The target is an ASCH domain-containing protein from Bacillota: MKVLTIKQPWATLIMQGDKRFEFRSWQTKYRGDLLIHAGKGIDKEAMKRLAKYIPKDMPSGKILGKVTLVDCIKCDDDFKGKCLKENKDVYAKSTFIEKFAWQLENAEVFDEPIDAKGKLSLWEYDI

The starting binder is a nanobody, numbered sequentially along its chain: QVQLQESGGGLVQAGGSLRLSCAASGYDFSKYPMGWYRQAPGKEREFVAAITGFGRTRYADSVKGRFTISRDNAKNTVYLQMNSLKPEDTAVYYCAAIVILDGVLRRYWGQGTQVTVSS

The predicted pose of the binder on its target:
Amino acid sequence: MKVLTIKQPWATLIMQGDKRFEFRSWQTKYRGDLLIHAGKGIDKEAMKRLAKYIPKDMPSGKILGKVTLVDCIKCDDDFKGKCLKENKDVYAKSTFIEKFAWQLENAEVFDEPIDAKGKLSLWEYDI
Amino acid sequence: QVQLQESGGGLVQAGGSLRLSCAASGYDFSKYPMGWYRQAPGKEREFVAAITGFGRTRYADSVKGRFTISRDNAKNTVYLQMNSLKPEDTAVYYCAAIVILDGVLRRYWGQGTQVTVSS
Repeated sequence: MKVLTIKQPWATLIMQGDKRFEFRSWQTKYRGDLLIHAGKGIDKEAMKRLAKYIPKDMPSGKILGKVTLVDCIKCDDDFKGKCLKENKDVYAKSTFIEKFAWQLENAEVFDEPIDAKGKLSLWEYDI
Repeated sequence: QVQLQESGGGLVQAGGSLRLSCAASGYDFSKYPMGWYRQAPGKEREFVAAITGFGRTRYADSVKGRFTISRDNAKNTVYLQMNSLKPEDTAVYYCAAIVILDGVLRRYWGQGTQVTVSS
């Protein structure tokens, strides 16, 4: 199954349903199930800015669950406006220039997270 | 330890209303999503509604426009207002939380409360 490694707090926010769009400089034709791996990387600015909305202690080095990758959208000013309307706190510091929004739906947290080392890009894990 | 306790279930006539409550303890309630699921006899547990720490709500198509999820962070409680109830809404209703404890993200369930809608 395809896996995407994501920094905290973004991996947790995706699994909680507060972040539906993951931004990347590249796109994919892949659609379907996508495992979300919480890497060891931390977005320190996001942790500070979002502190009142998110927990302090977050998983790392673990596959947290799955989402459905339903679209990859080339970002423009209209799409930026949509994201800020959806959740201004989550998307406030997002870079939209030269980016693709990976649209993620149907987040499902696993009963048991899976220990795994992260890899670049889309990688494979036999579940 | 995470504890979730549902209340407010019961017997109600079709077209009627009920309000379910779920009292939560053992974690920082305001920072985590809460949800409602239901399970009818012989069926798998299904999603009903969820509300995030940011207050964003989602509903199953079968309940949109009839059910409203809300939360009171001062009381550590999530609610499900169920209006225009139908016999097919008959189920055990479960409160759920997705919580991080000791760096582990897990889903927790309450014990359930029975809702029975008579025709």

Nothing here is measured in a lab: every structure and every effect is a computed prediction.

P33->I/L105->G, applied to the starting binder, probably impairs binding severely. In CDR1, I33 rests on target Q16 as the proline does. In CDR3, the leucine packs against target V109, whereas glycine, with no side chain, only grazes that area. The binder shifts, making some new CDR3 contacts but losing others, including the salt bridge from its R106 to target E112. Lost hydrophobic packing is a plausible cause, though the two changes cannot be separated. The starting binder remains the parent sequence, the best design so far.

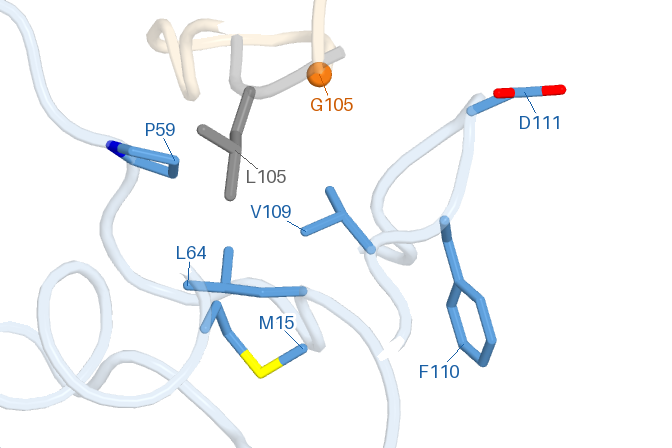
L105->G near target V109, F110 and D111, with the old side chain gray, the new residue orange and target residues blue. The close-ups each come from a single predicted structure, whose polar contacts are dashed; the text goes by what most predictions agree on, which may be fewer bonds.

Calculations indicate that F54->Y disfavors complex formation. This CDR2 phenylalanine lies against target D18, Y53, N87 and V90, a largely polar patch. Tyrosine keeps most of these neighbors but exchanges V90 for D89, which suggests that the added hydroxyl seats the ring less well.

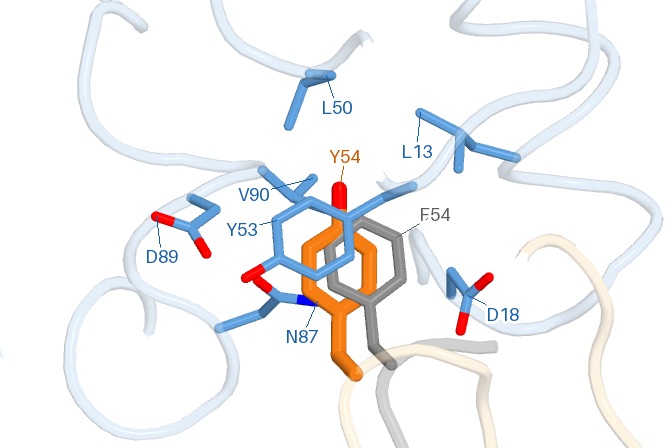
F54->Y among target D18, Y53, N87, D89 and V90.

When F54->L is introduced, the complex is predicted to be weaker. Leucine still meets target D18 and Y53 but not N87 or V90, and binder K31 slips off target P55. The shorter, branched side chain may be unable to span the patch.

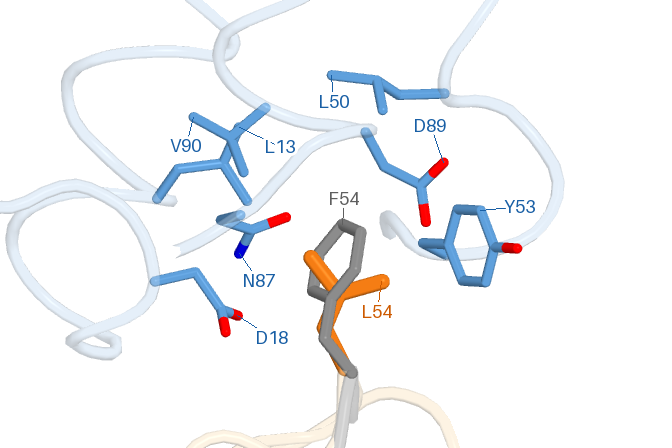
F54->L with target D18, Y53, N87 and V90.

The expected effect of F54->R on affinity is strongly detrimental. Arginine stays on target Y53 and forms a salt bridge with D89, but gives up D18, N87 and V90. Binder K31 and I100 also lose target P55 and P59, respectively. A new charge pair apparently cannot repay the packing it displaces.

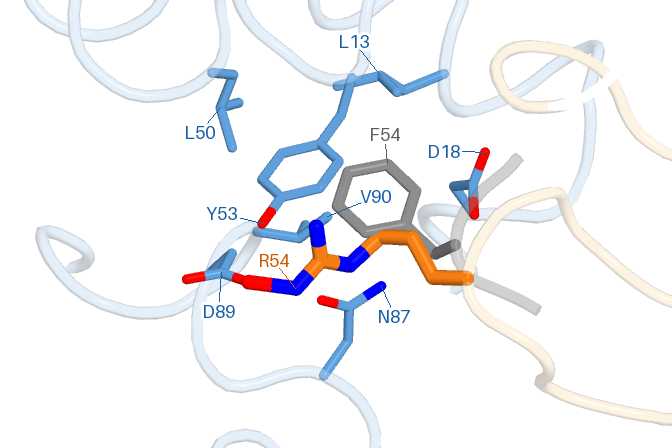
F54->R beside target D18, Y53, N87 and D89.

With K31->Y in place, the target is modelled as being engaged about as well as by the parent sequence, which is kept. The CDR1 lysine hydrogen-bonds to the backbone of target A51 and lies along K52 through P55. Tyrosine touches only target Y53 and I54, so its broad ring may make up for the contacts it drops.

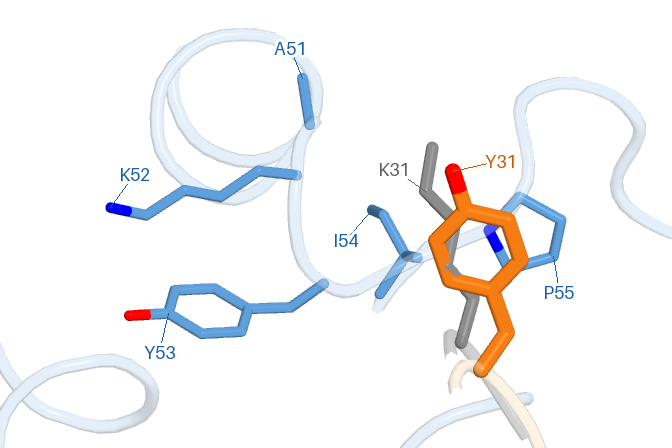
K31->Y along the target stretch from A51 to P55.

F54->R/D102->E probably weakens binding a great deal. Arginine again trades target D18, N87 and V90 for a salt bridge with D89, and binder K31 loses target I54 and P55. Neither acid at CDR3 position 102 makes a lasting contact. Since F54->R alone fares similarly, it is the likely cause.

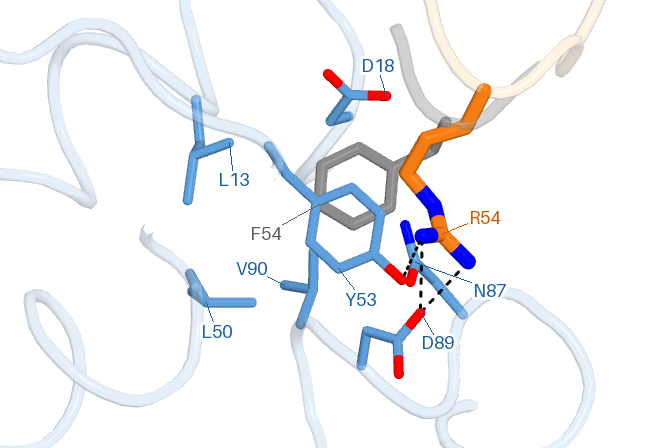
The F54->R change of this pair, near target Y53, N87 and D89.

By calculation, F54->V/R56->T makes complex formation less favorable. Valine retains only target Y53. Also in CDR2, R56 offers a hydrogen bond to the backbone of target G17 and a salt bridge to E86, while threonine merely brushes target E86 and N87. Shortening both side chains seems to cost more than is gained by removing a positive charge near target R20.

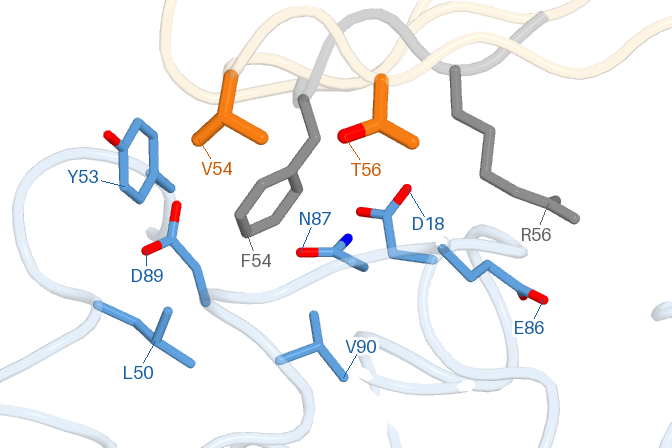
F54->V/R56->T facing target D18, Y53, E86 and N87.

When R107->G is introduced, the complex is predicted to be about as tight as before. This CDR3 arginine only skims target E108 and V109, and glycine makes no steady contact, so there seems little to lose at this stage. Binder F54 picks up target L50, but the change is not carried forward.

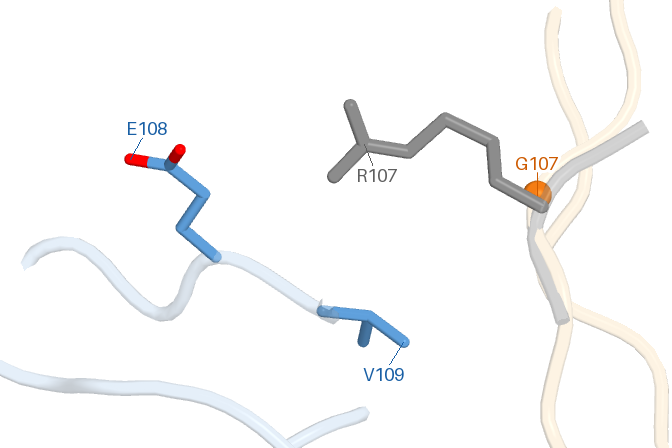
R107->G near target E108 and V109.

The computed effect of F54->T on affinity is a large loss. Threonine hydrogen-bonds to target D18 and packs against D18 and Y53, but leaves N87 and V90, while binder K31 loses target P55. As with leucine, short reach may be the trouble, though the contacts do not explain why this loss is larger.

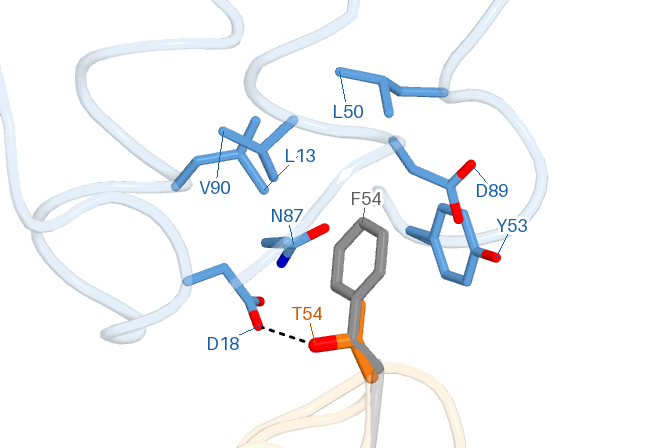
F54->T among target D18, Y53, N87 and V90.

With K31->I in place, the binder is predicted to engage the target better than the parent sequence does. Isoleucine gives up the hydrogen bond to target A51 and the contacts with K52 and I54, but packs against Y53 and P55. Elsewhere, binder R58 gains a hydrogen bond to target N106. A compact hydrophobic side chain plausibly suits the tyrosine and proline rings better than a charged one. This variant becomes the parent sequence.

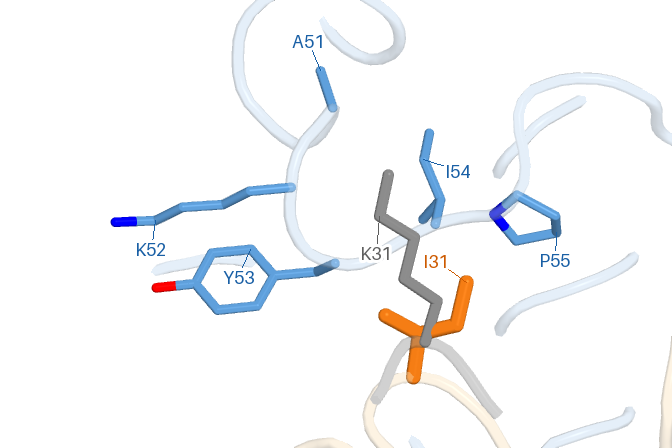
K31->I beside target A51, Y53 and P55.

G103->P probably impairs binding. The backbone of this CDR3 glycine hydrogen-bonds to target D57, whereas proline holds no stable contact. Proline has no amide hydrogen and restricts backbone angles, and either property could account for the missing bond.

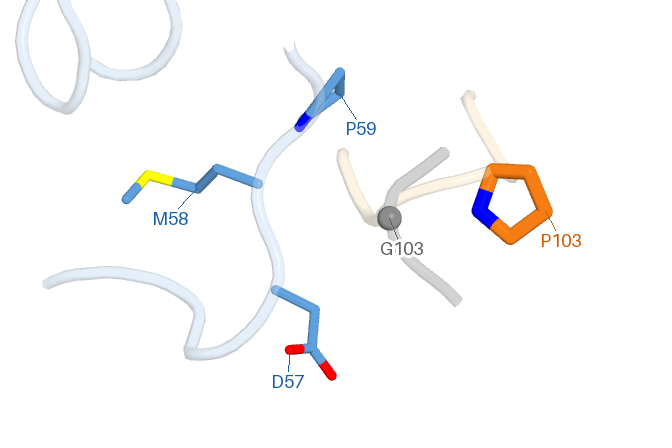
G103->P near target D57, M58 and P59.

Calculations indicate that L105->M favors complex formation. In the current parent sequence, the leucine sits against target M15, L64 and V109. Methionine keeps these and also reaches T12, so its longer, flexible chain may fill this mostly hydrophobic site more fully. Binder R56 meanwhile trades packing on target E86 for contact with R20 and a hydrogen bond to the G17 backbone. L105->M joins K31->I in the parent sequence.

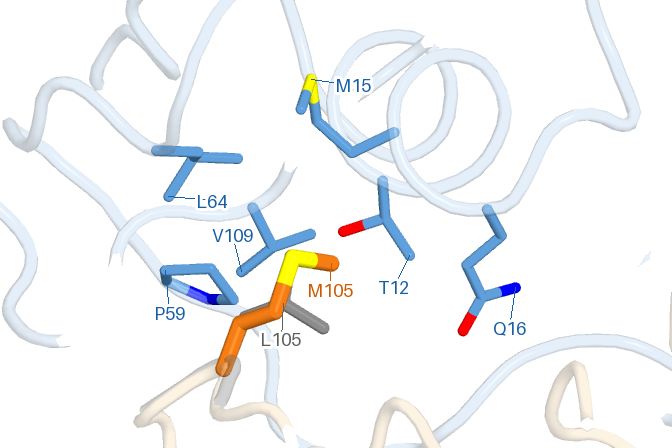
L105->M among target T12, M15, L64 and V109.

When Y32->K is introduced, the modelled complex is weaker. The CDR1 tyrosine lies against target P55, while lysine finds no steady partner. Aromatic rings pair well with proline, and losing that pairing seems to outweigh the new hydrogen bond from binder Y37 and salt bridge from binder R107, both to target E108.

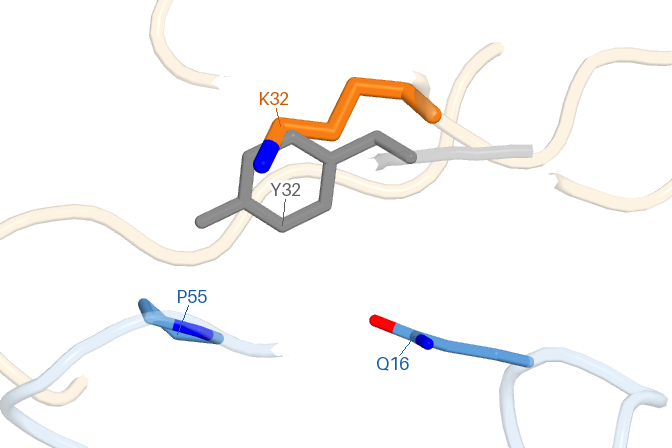
Y32->K near target Q16 and P55.

For I100->F, the expected effect on affinity is highly detrimental. This CDR3 isoleucine nestles against target P55, M58 and P59, and phenylalanine exchanges P55 for D57. Its neighbors are affected too: binder V104 loses target P113, and binder M105 leaves target T12 and M15 while gaining P59. The bulky ring appears to unseat this part of the loop.

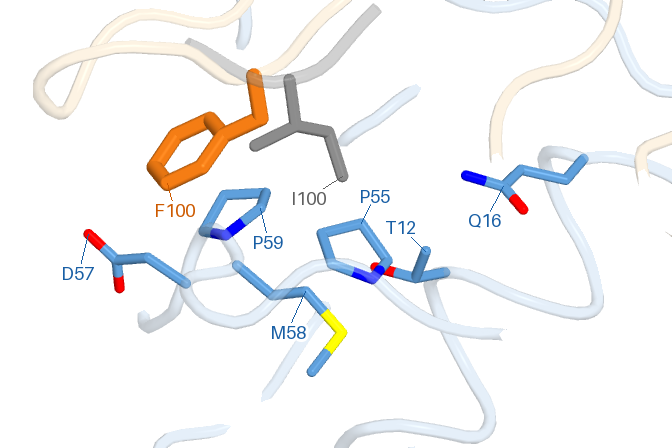
I100->F with target P55, D57, M58 and P59.

With I31->K/F54->L in place, predicted engagement is poorer than with the parent sequence. The restored lysine hydrogen-bonds to the backbone of target I54 but lacks isoleucine's packing against Y53 and P55. Leucine keeps target D18 and Y53 and loses N87, D89 and V90, all of which the phenylalanine now touches. Both changes may contribute, in line with the earlier single comparisons.

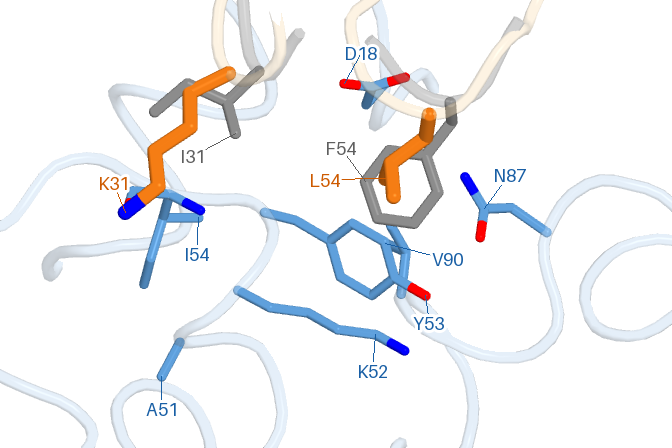
I31->K/F54->L near target D18, Y53, I54 and N87.

D102->E probably makes no real difference to binding. Aspartate and glutamate alike only graze target D57. With the charge unchanged and the side chain at the fringe of the interface, an extra methylene presumably has little to act on. The parent sequence keeps D102.

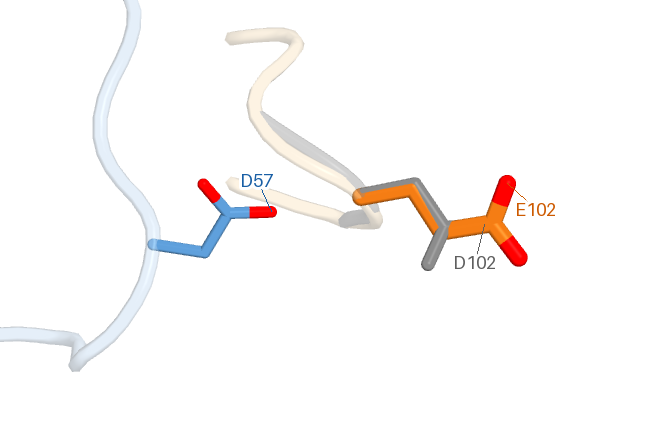
D102->E beside target D57.

According to the calculations, I100->L strongly disfavors complex formation. Leucine touches the same target residues as isoleucine, P55, M58 and P59, so these contacts do not explain the drop. Nearby, binder M105 loses target L64 and gains Q16, and farther away binder R56 gains packing on target E86. Moving the side chain's branch point may disturb how CDR3 settles.

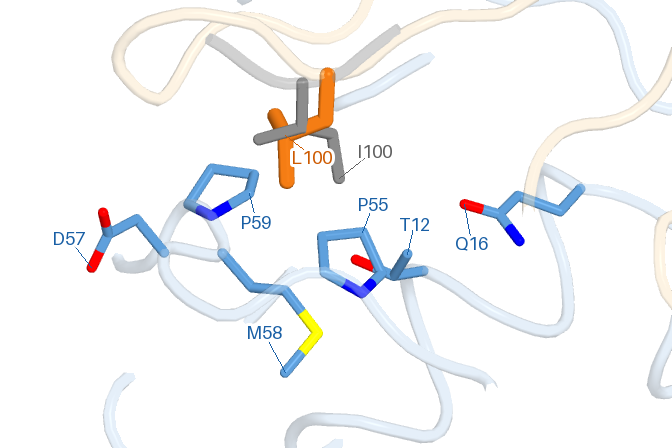
I100->L among target Q16, P55, M58 and P59.

When F54->Q/I98->V is introduced, the complex is predicted to be tighter. Glutamine packs against target D18 and Y53 and hydrogen-bonds to N87, giving up D89 and V90. In CDR3, valine touches target V109 as the isoleucine does. Binder framework residue Y37 gains packing and a hydrogen bond with target E108, binder R56 turns from target G17 and R20 to the E86 backbone, and binder I31 loses target Y53. A neutral amide may suit the polar patch, but neither change is tested alone, so neither can take the credit. Both are carried forward.

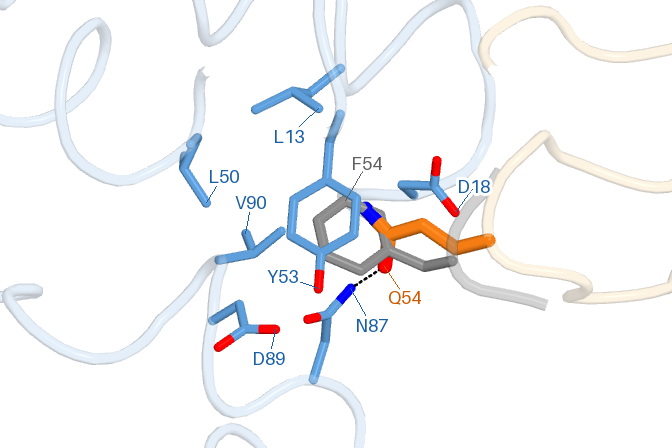
The F54->Q change of this pair, among target D18, Y53 and N87.

The best design overall carries K31->I/F54->Q/I98->V/L105->M. It is predicted to bind far better than the start, and its interface is modelled with confidence. Its sequence is: QVQLQESGGGLVQAGGSLRLSCAASGYDFSIYPMGWYRQAPGKEREFVAAITGQGRTRYADSVKGRFTISRDNAKNTVYLQMNSLKPEDTAVYYCAAVVILDGVMRRYWGQGTQVTVSS

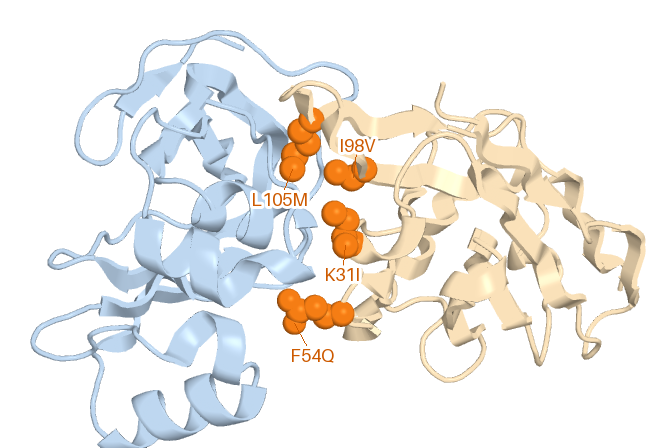
The final complex, with the target pale blue, the binder pale orange and the side chains that differ from the start as orange spheres.

Against this target, the predictions favor closely fitted hydrophobic side chains in CDR3: isoleucine at 100 against target P55, M58 and P59, and methionine at 105 against target T12, M15, L64 and V109. Glycine at 103 lets the loop's backbone bond to target D57. In CDR1, they favor isoleucine at 31 and tyrosine at 32, both resting on target P55.

Around this core, the favored contacts are mostly polar. Binder position 54 does best with an uncharged side chain that spans target D18, Y53 and N87: glutamine, in company with valine at 98, or otherwise phenylalanine. Reach alone is not enough, as tyrosine shows. In the final model, binder arginines 56, 58, 106 and 107 pair with the target's acidic D18, E108, D111 and E112, although their individual worth is unproven and R107 appears dispensable in the starting binder. Position 102 accepts either acid.

The predictions argue against arginine or short branched side chains at 54, phenylalanine or even leucine at 100, proline at 103 and lysine at 32. Glycine at 105 and threonine at 56 are also suspect, though each is seen only alongside another change. A new salt bridge or hydrogen bond is no guarantee of better predicted binding when it comes at the cost of well-fitted packing.